A phenylalanine on a strand of the target lies beside a methionine, forming a greasy patch with charged side chains nearby. The target is the UPF0250 protein SAMN02745752_02316 from Gammaproteobacteria, and the binder is a 65-residue miniprotein that starts with its first helix against this patch.

Target sequence: MQKPEANKQADQQNQSAATATSCAAENPPRIEFPCEYPIKVMGAAAPDFKACILDVLVQAETEYLHETVTVVDSKNGRFQSVRITIQAQSADHLSQLHEALRATGRVQMVL

Starting binder: GEWVDVEIEAPSPAIYETAREMLLEEFREQGLRPRFRFRRSPPRARVRFRRGSGGFEYEAPLFLQ

Here is the predicted structure of the unmutated complex.
């Protein structure tokens, strides 16, 4: 797994957490926002699945790198993975995006 | 390839099997060898990953019903 752990680190501390981190706290996979954040959005295969996911990104005001968008079908054709690198602004932004994706009823997993 | 331990917390075996199917294809595409463990967890469903003997490095939500 290469994604940052944004979902666990979006709390109230100051932006300089990396510079303020003492050596005694050496387990700090910290994500600095804003960042390019690759996601894989997985759900049941459908002709409009990619369009559905991209519409969610637009409605959630989530910029993404258009050249990174790819769709991969599962071997048995039951699922699709839409792969996109987005501009993640904060952990709250990612949480709101995840909720928007969940609300479609079409998304089963986001990696 | 490298082994990755995958713990799937799900409210039922059916949800676990669906999540495992999706992740198996994903990790094999990345050249990783997943080892799955099912943990029943009624309040929520999620996936956690780790490599080697460390703690879990990443987790993701499951929206499966």
């Amino acid at each position: 797994m290469q994604k940052p752990e944004a979902n666990k680190q979006a709390d109230q501390q100051n932006q300089s957490a990396a510079t303020a981190t003492s050596c005694a706290a050496e387990n700090p996979p910290r994500i600095e926002f804003p960042c390019e954040y690759p996601i894989k959005v997985m759900g049941a295969a459908a002709p409009d699945f990619k369009a559905c996911i991209l519409d969610v990104l637009v409605q959630a005001e989530t910029e993404y790198l258009h050249e990174t968008v790819t769709v991969v079908d599962s071997k048995n054709g039951r699922f699709q993975s839409v792969r996109i690198t987005i501009q993640a602004q904060s952990a709250d932004h990612l949480s709101q995006l995840h909720e928007a994706l969940r609300a479609t009823g079409r998304v089963q997993m986001v990696l | 390839g490298e082994w990755v331990d995958v713990e799937i917390e799900a409210p039922s075996p059916a949800i676990y099997e669906t999540a495992r199917e999706m992740l198996l294809e994903e990790f094999r595409e990345q050249g990783l060898r997943p080892r799955f463990r099912f943990r029943r967890s009624p309040p929520r469903a999620r996936v956690r990953f780790r490599r080697g003997s460390g703690g879990f490095e990443y987790e993701a939500p499951l929206f499966l019903q």

Every structure and change in binding described here is a computer prediction, not a measurement. Each trial alters the binder, building on the best design so far and being compared with it.

Trial 1, L32Q + L64R, ranks worse and is dropped. Binder Leu64 rested against target Gln108, while Leu32 only grazed target Met1. The variant cannot be placed reliably on the target, so its contacts offer no explanation.

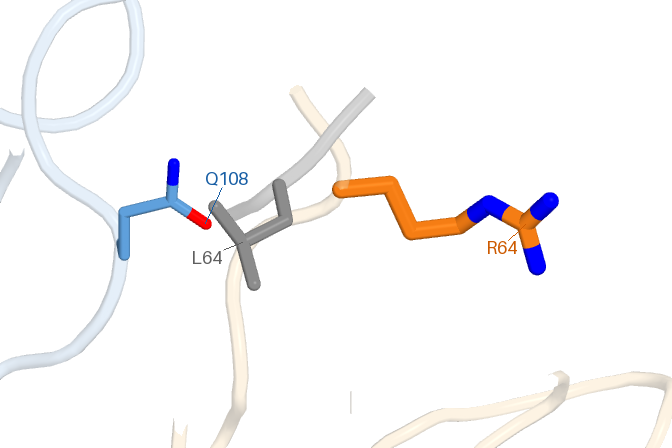
L64R beside target Gln108, with the old side chain in gray, the new one in orange and the target in blue. Throughout, dashed lines are the polar contacts of just the one model drawn; only those that persist from model to model count as bonds in the text.

Trial 2, M22L + P43R + R51K, leaves the ranking about level and is not kept. Like the methionine before it, binder Leu22 sits against target Met42, Phe79 and Met109, though it misses Gln108. The other two positions have no lasting contact. Leucine seems an adequate substitute on this nonpolar patch.

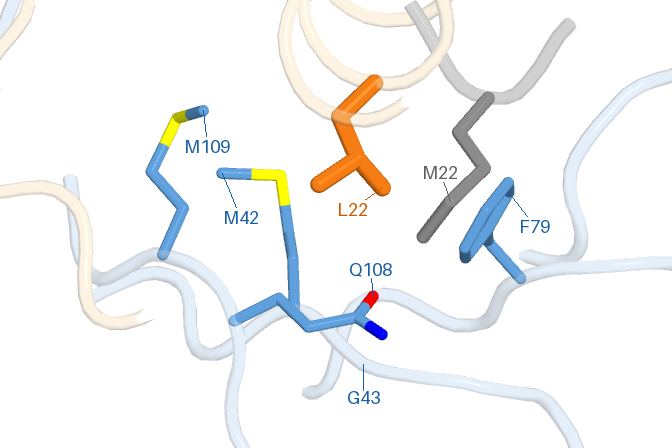
M22L among target Met42, Phe79, Gln108 and Met109.

Trial 3, E57Y + P61F, brings a predicted gain and becomes the best design so far. Binder Phe61 keeps proline's contact with target His98 and adds a backbone hydrogen bond to Val110. Binder Tyr57 meets target Asn7, and as the pose shifts, binder Phe56 reaches target Asn27 and Pro28. Either change could be responsible.

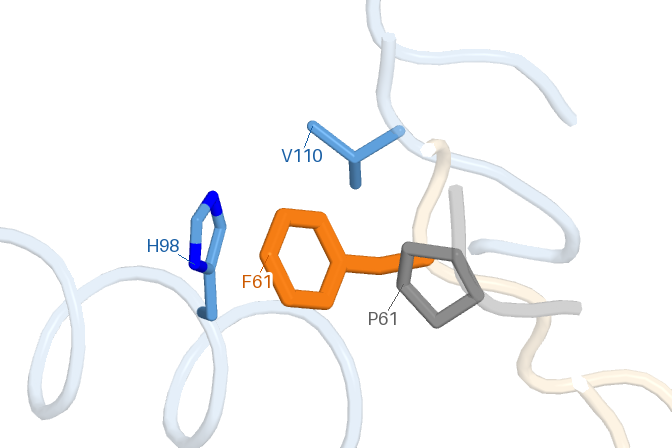
P61F with target His98 and Val110.

In trial 4, E25W + Q65Y gives a predicted loss and is set aside. On the binder helix, Glu25 touched target Ser74 and hydrogen-bonded to the Lys75 backbone. Tryptophan trades that bond for a broad surface including target Met42, Val72 and Phe79, while binder Tyr65 only brushes target Arg102. The wider contact does not explain the loss.

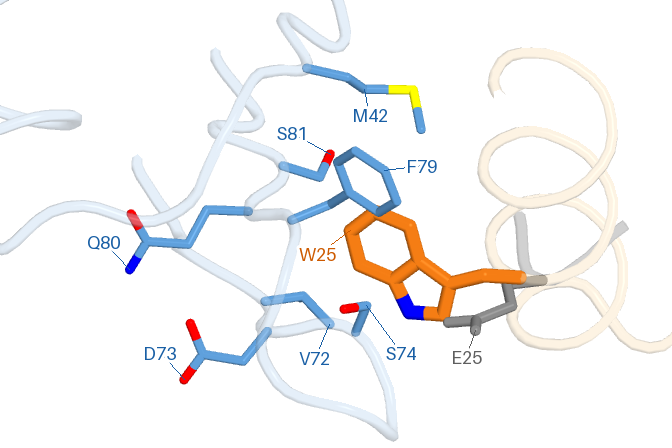
E25W with target Met42, Val72, Ser74, Phe79 and Ser81.

Trial 5, E59Y + F61W, also ranks worse and is discarded. Binder Trp61 preserves the contacts with target His98 and Val110, and Tyr59 finds target Glu5. However, binder Phe56 and Tyr58 lose contacts with the target's N-terminal stretch, which may outweigh the addition.

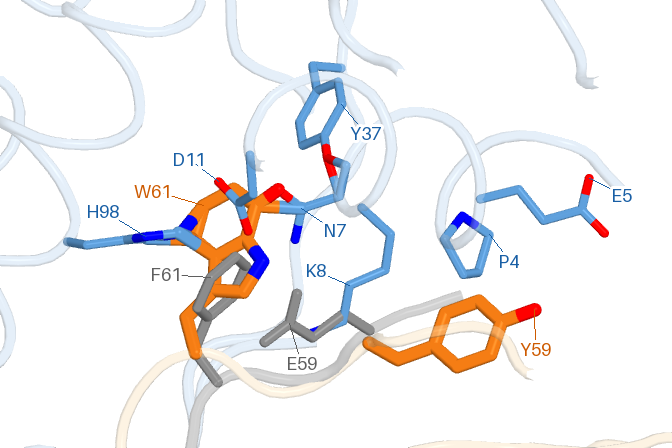
E59Y + F61W with target residues including Glu5, Tyr37 and His98.

Trial 6, M22F + Y57L, produces a large predicted loss, and neither change stays. No dependable pose emerges. A rigid ring may fit poorly where binder Met22 lay against target Met42 and Phe79, but replacing the tyrosine that touched target Asn7 could matter too.

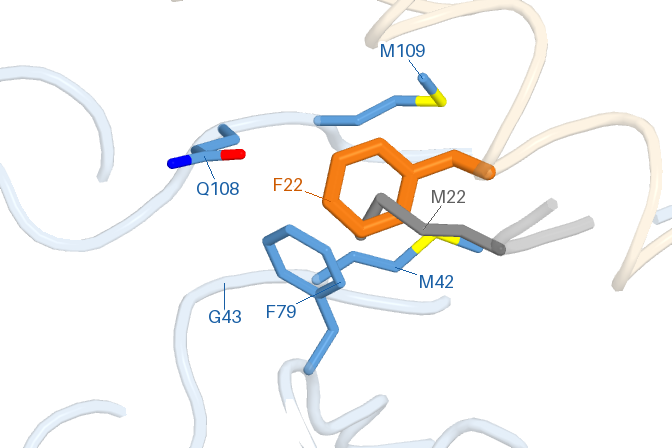
M22F among target Met42, Phe79, Gln108 and Met109.

Trial 7, Q30E + F49Y, ranks worse and is left behind. Binder Glu30 forms a salt bridge with target Lys40, which glutamine hardly reached, and either ring at binder position 49 just skims target Leu111. These contacts leave the loss unexplained.

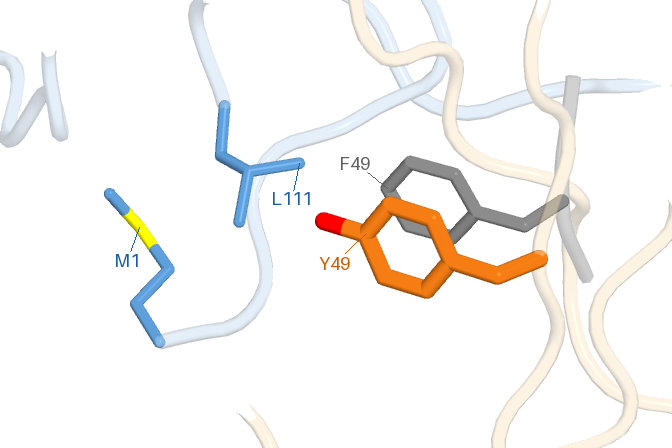
F49Y near target Met1 and Leu111.

Trial 8, M22L + R51K + F61P, is a predicted loss and is not adopted. Binder Leu22 holds the nonpolar patch and Lys51 makes no stable contact. Binder Pro61, though, sits loosely and lacks the backbone bond to target Val110, a plausible source of the loss.

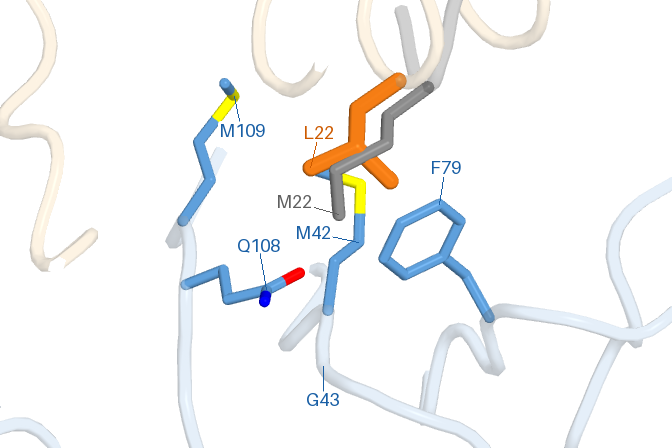
M22L with target Met42, Gly43, Phe79 and Met109.

Trial 9, F61P + L62F, ranks better, and both changes carry forward. This time binder Pro61 lies against target His98 and Val110 with the backbone bond intact. Binder Phe62 settles on target Met109, which leucine only grazed. The larger ring may help seat this loop, since proline sat loosely in trial 8 without it.

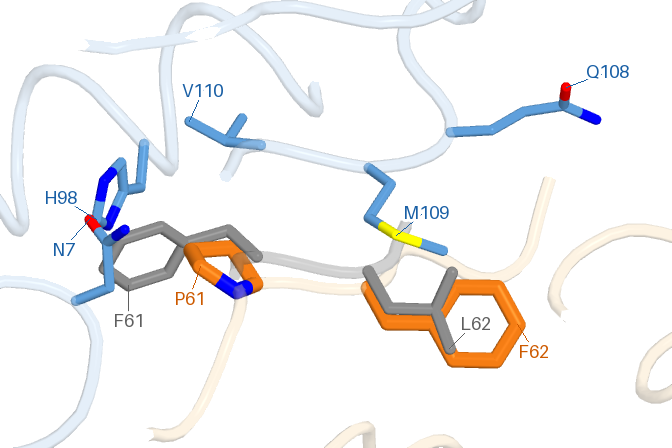
F61P + L62F with target His98, Gln108, Met109 and Val110.

In trial 10, M22L + Q65Y earns a predicted gain and is kept. Binder Tyr65 retains glutamine's contact with target Gly105 and its hydrogen bond to the Val107 backbone. It also bonds to the backbone of target Arg102 and leans on both Arg102 and Val107. Binder Leu22 adds no partners, so tyrosine looks the likelier contributor, although it is not tested alone.

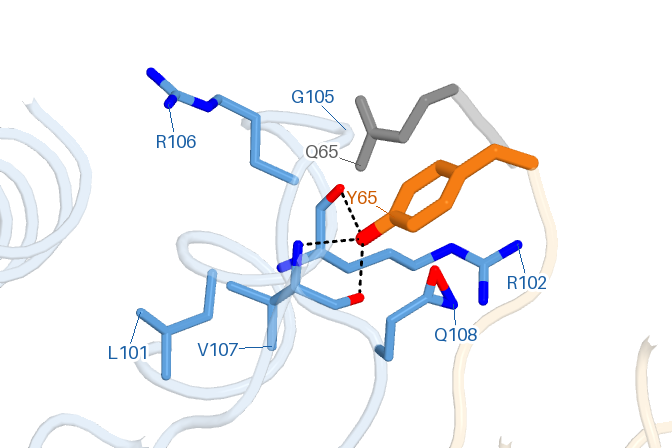
Q65Y with target Arg102, Gly105 and Val107.

Trial 11, E25W + R51K + L64A, ranks better and becomes the best design so far. Binder Trp25 again gives up the bond to target Lys75 and spreads over Met42, Val72 to Ser74, and Phe79 to Ser81. Binder Lys51 loses arginine's contact with target Gln15, and position 64 stays unengaged. Salt bridges rearrange too: binder Glu29 gains target Lys40, while binder Glu26 loses target Arg83. The binder now has both changes that ranked worse in trial 4, suggesting that their value depends on the surrounding sequence.

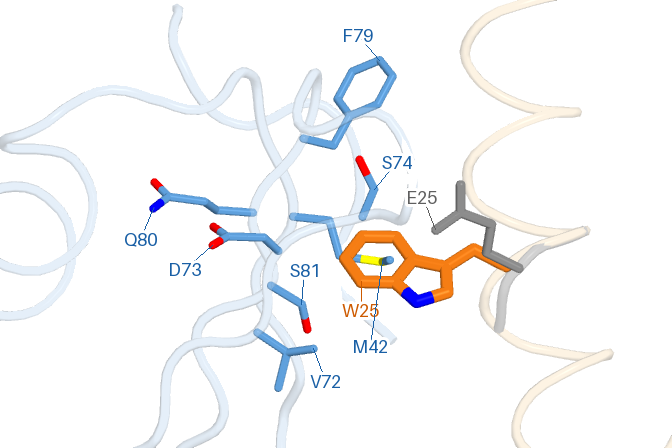
E25W, with the old binder overlaid on the new pose, beside target Met42, Val72, Ser74 and Phe79.

Trial 12, E21R + G55E + P61V, ranks far worse and is rejected. Binder Glu21 had a hydrogen bond to target Asn76 and a salt bridge to Arg78; arginine instead puts two positive charges close together. Binder Val61 loses the backbone bond to target Val110, while Glu55 finds no partner. Both repulsion and a loosened loop probably contribute.

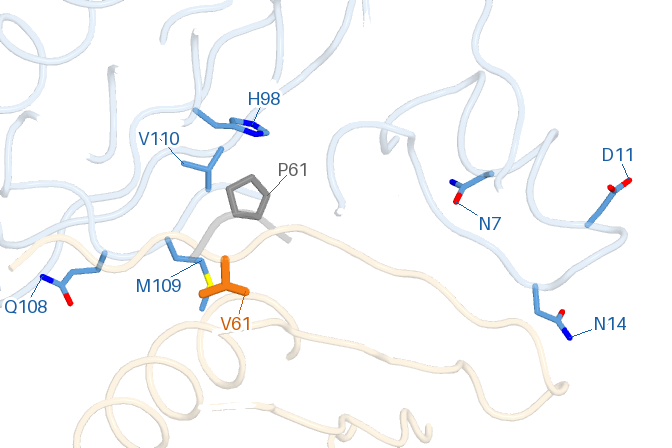
P61V with target His98, Gln108, Met109 and Val110.

With trial 13, G54P + A60F, comes a large predicted loss, so both are dropped. Binder Phe60 presses on target Met109 and Leu111, where alanine made little contact, but binder Leu23 loses its hold on Leu111. The ring may displace the helix. Binder Pro54 has no steady partner, yet could strain a loop that had a flexible glycine.

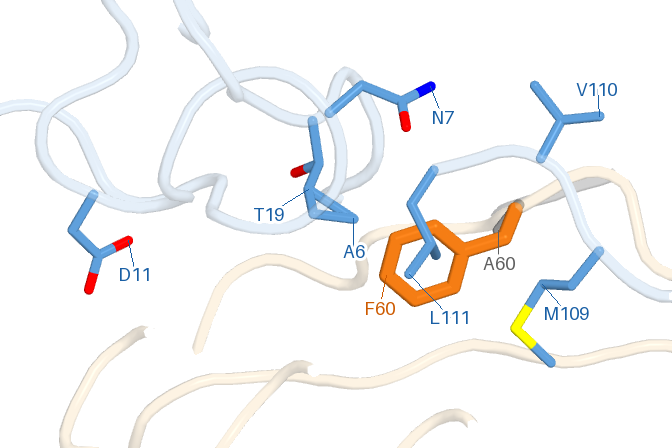
A60F with target Met109, Val110 and Leu111.

Trial 14, E21I + P61L + F63Q, ranks far worse and goes no further. Binder Ile21 still touches target Phe79 but cannot make glutamate's polar bonds. Binder Leu61 and Gln63 lose the backbone bonds to target Val110 and Gln108, and the ring that lay against target His98, Arg102 and Val107 is gone. The cost cannot be assigned to one change.

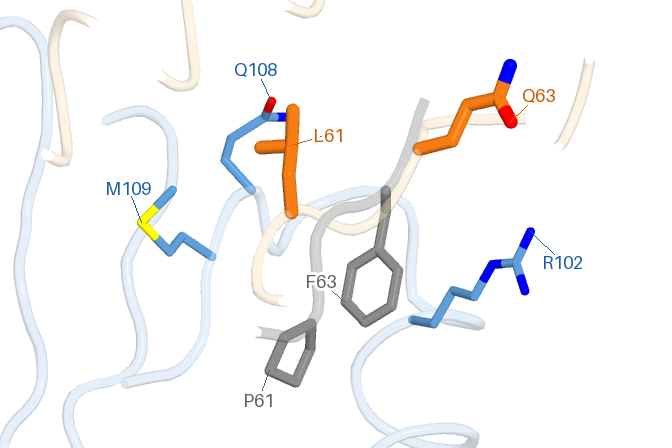
P61L + F63Q, with the old binder overlaid on the new pose, near target Arg102, Gln108 and Met109.

For trial 15, L23Q + F63V + A64E, the predicted loss is large and nothing is kept. Binder Gln23 holds target Met109 but loses Leu111, and Glu64 has no stable contact. Binder Val63 scarcely reaches the target, and the backbone bonds to target Gln108 and Val110 disappear. A small nonpolar side chain may be unable to stand in for the ring.

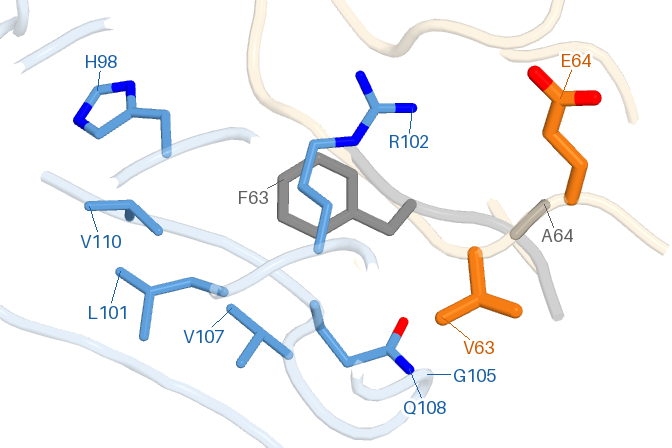
F63V + A64E with target His98, Arg102, Val107 and Gln108.

Trial 16, Q30W + E59H, ranks far worse and is discarded. Neither position had a steady contact, and binder Trp30 now merely brushes target Lys40. Binder Phe56 slips off target Pro28, but the contacts do not account for so large a drop.

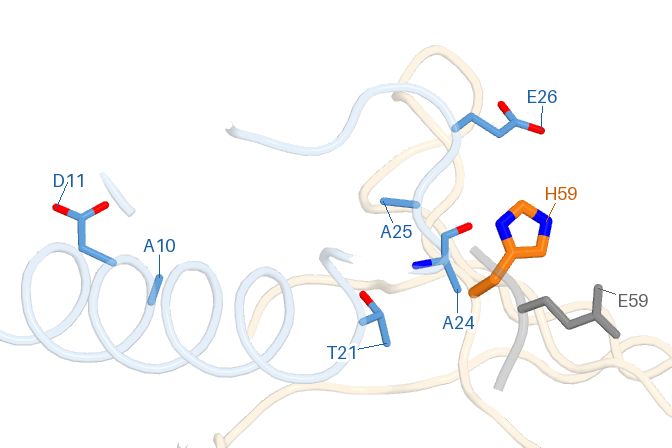
E59H with target Ala10, Asp11, Thr21 and Glu26.

The best design overall comes from trial 11. It carries M22L + E25W + R51K + E57Y + L62F + L64A + Q65Y, ranks far better than the start and has a confidently predicted interface.

Final binder: GEWVDVEIEAPSPAIYETARELLLWEFREQGLRPRFRFRRSPPRARVRFRKGSGGFYYEAPFFAY

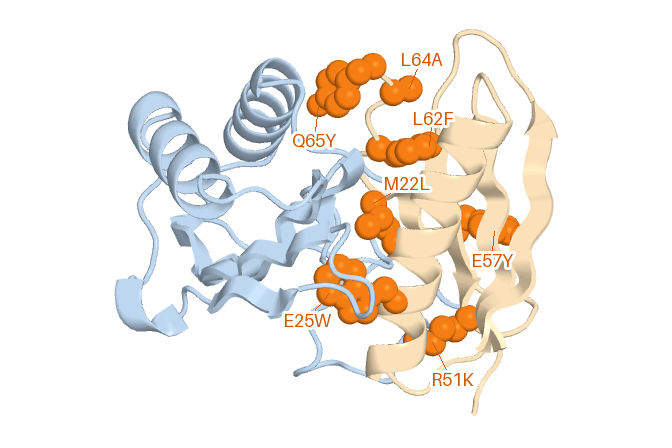
The whole final complex, with the target in pale blue, the binder in pale orange and side chains that differ from the start as orange spheres.

Against this target, the predictions favor a binder helix with a nonpolar face and acidic edges. Binder Leu22, Leu23 and Trp25, helped by Thr18, cover the surface around target Met42, Phe79, Met109 and Leu111. Binder Glu21, Glu26 and Glu29 complement the positive charges of target Arg78, Lys40 and Arg83.

They also favor a tail that pairs its backbone with target Gln108 and Val110. Binder position 61 suits proline when Phe62 follows it, position 63 favors phenylalanine against the target helix, and Tyr65 supplies both a ring and hydrogen bonds. Binder Phe56 and Tyr58 add aromatic contacts with the target's N-terminal stretch.

Because the changes came in groups, the warnings are inferences: avoid a positive charge at binder position 21, bulky rings at 22 or 60, a polar residue at 23, valine or leucine at 61, and loss of the ring at 63. Extra contact alone is a poor guide, and the predictions favor preserving the helix's fit and the tail's backbone bonds together.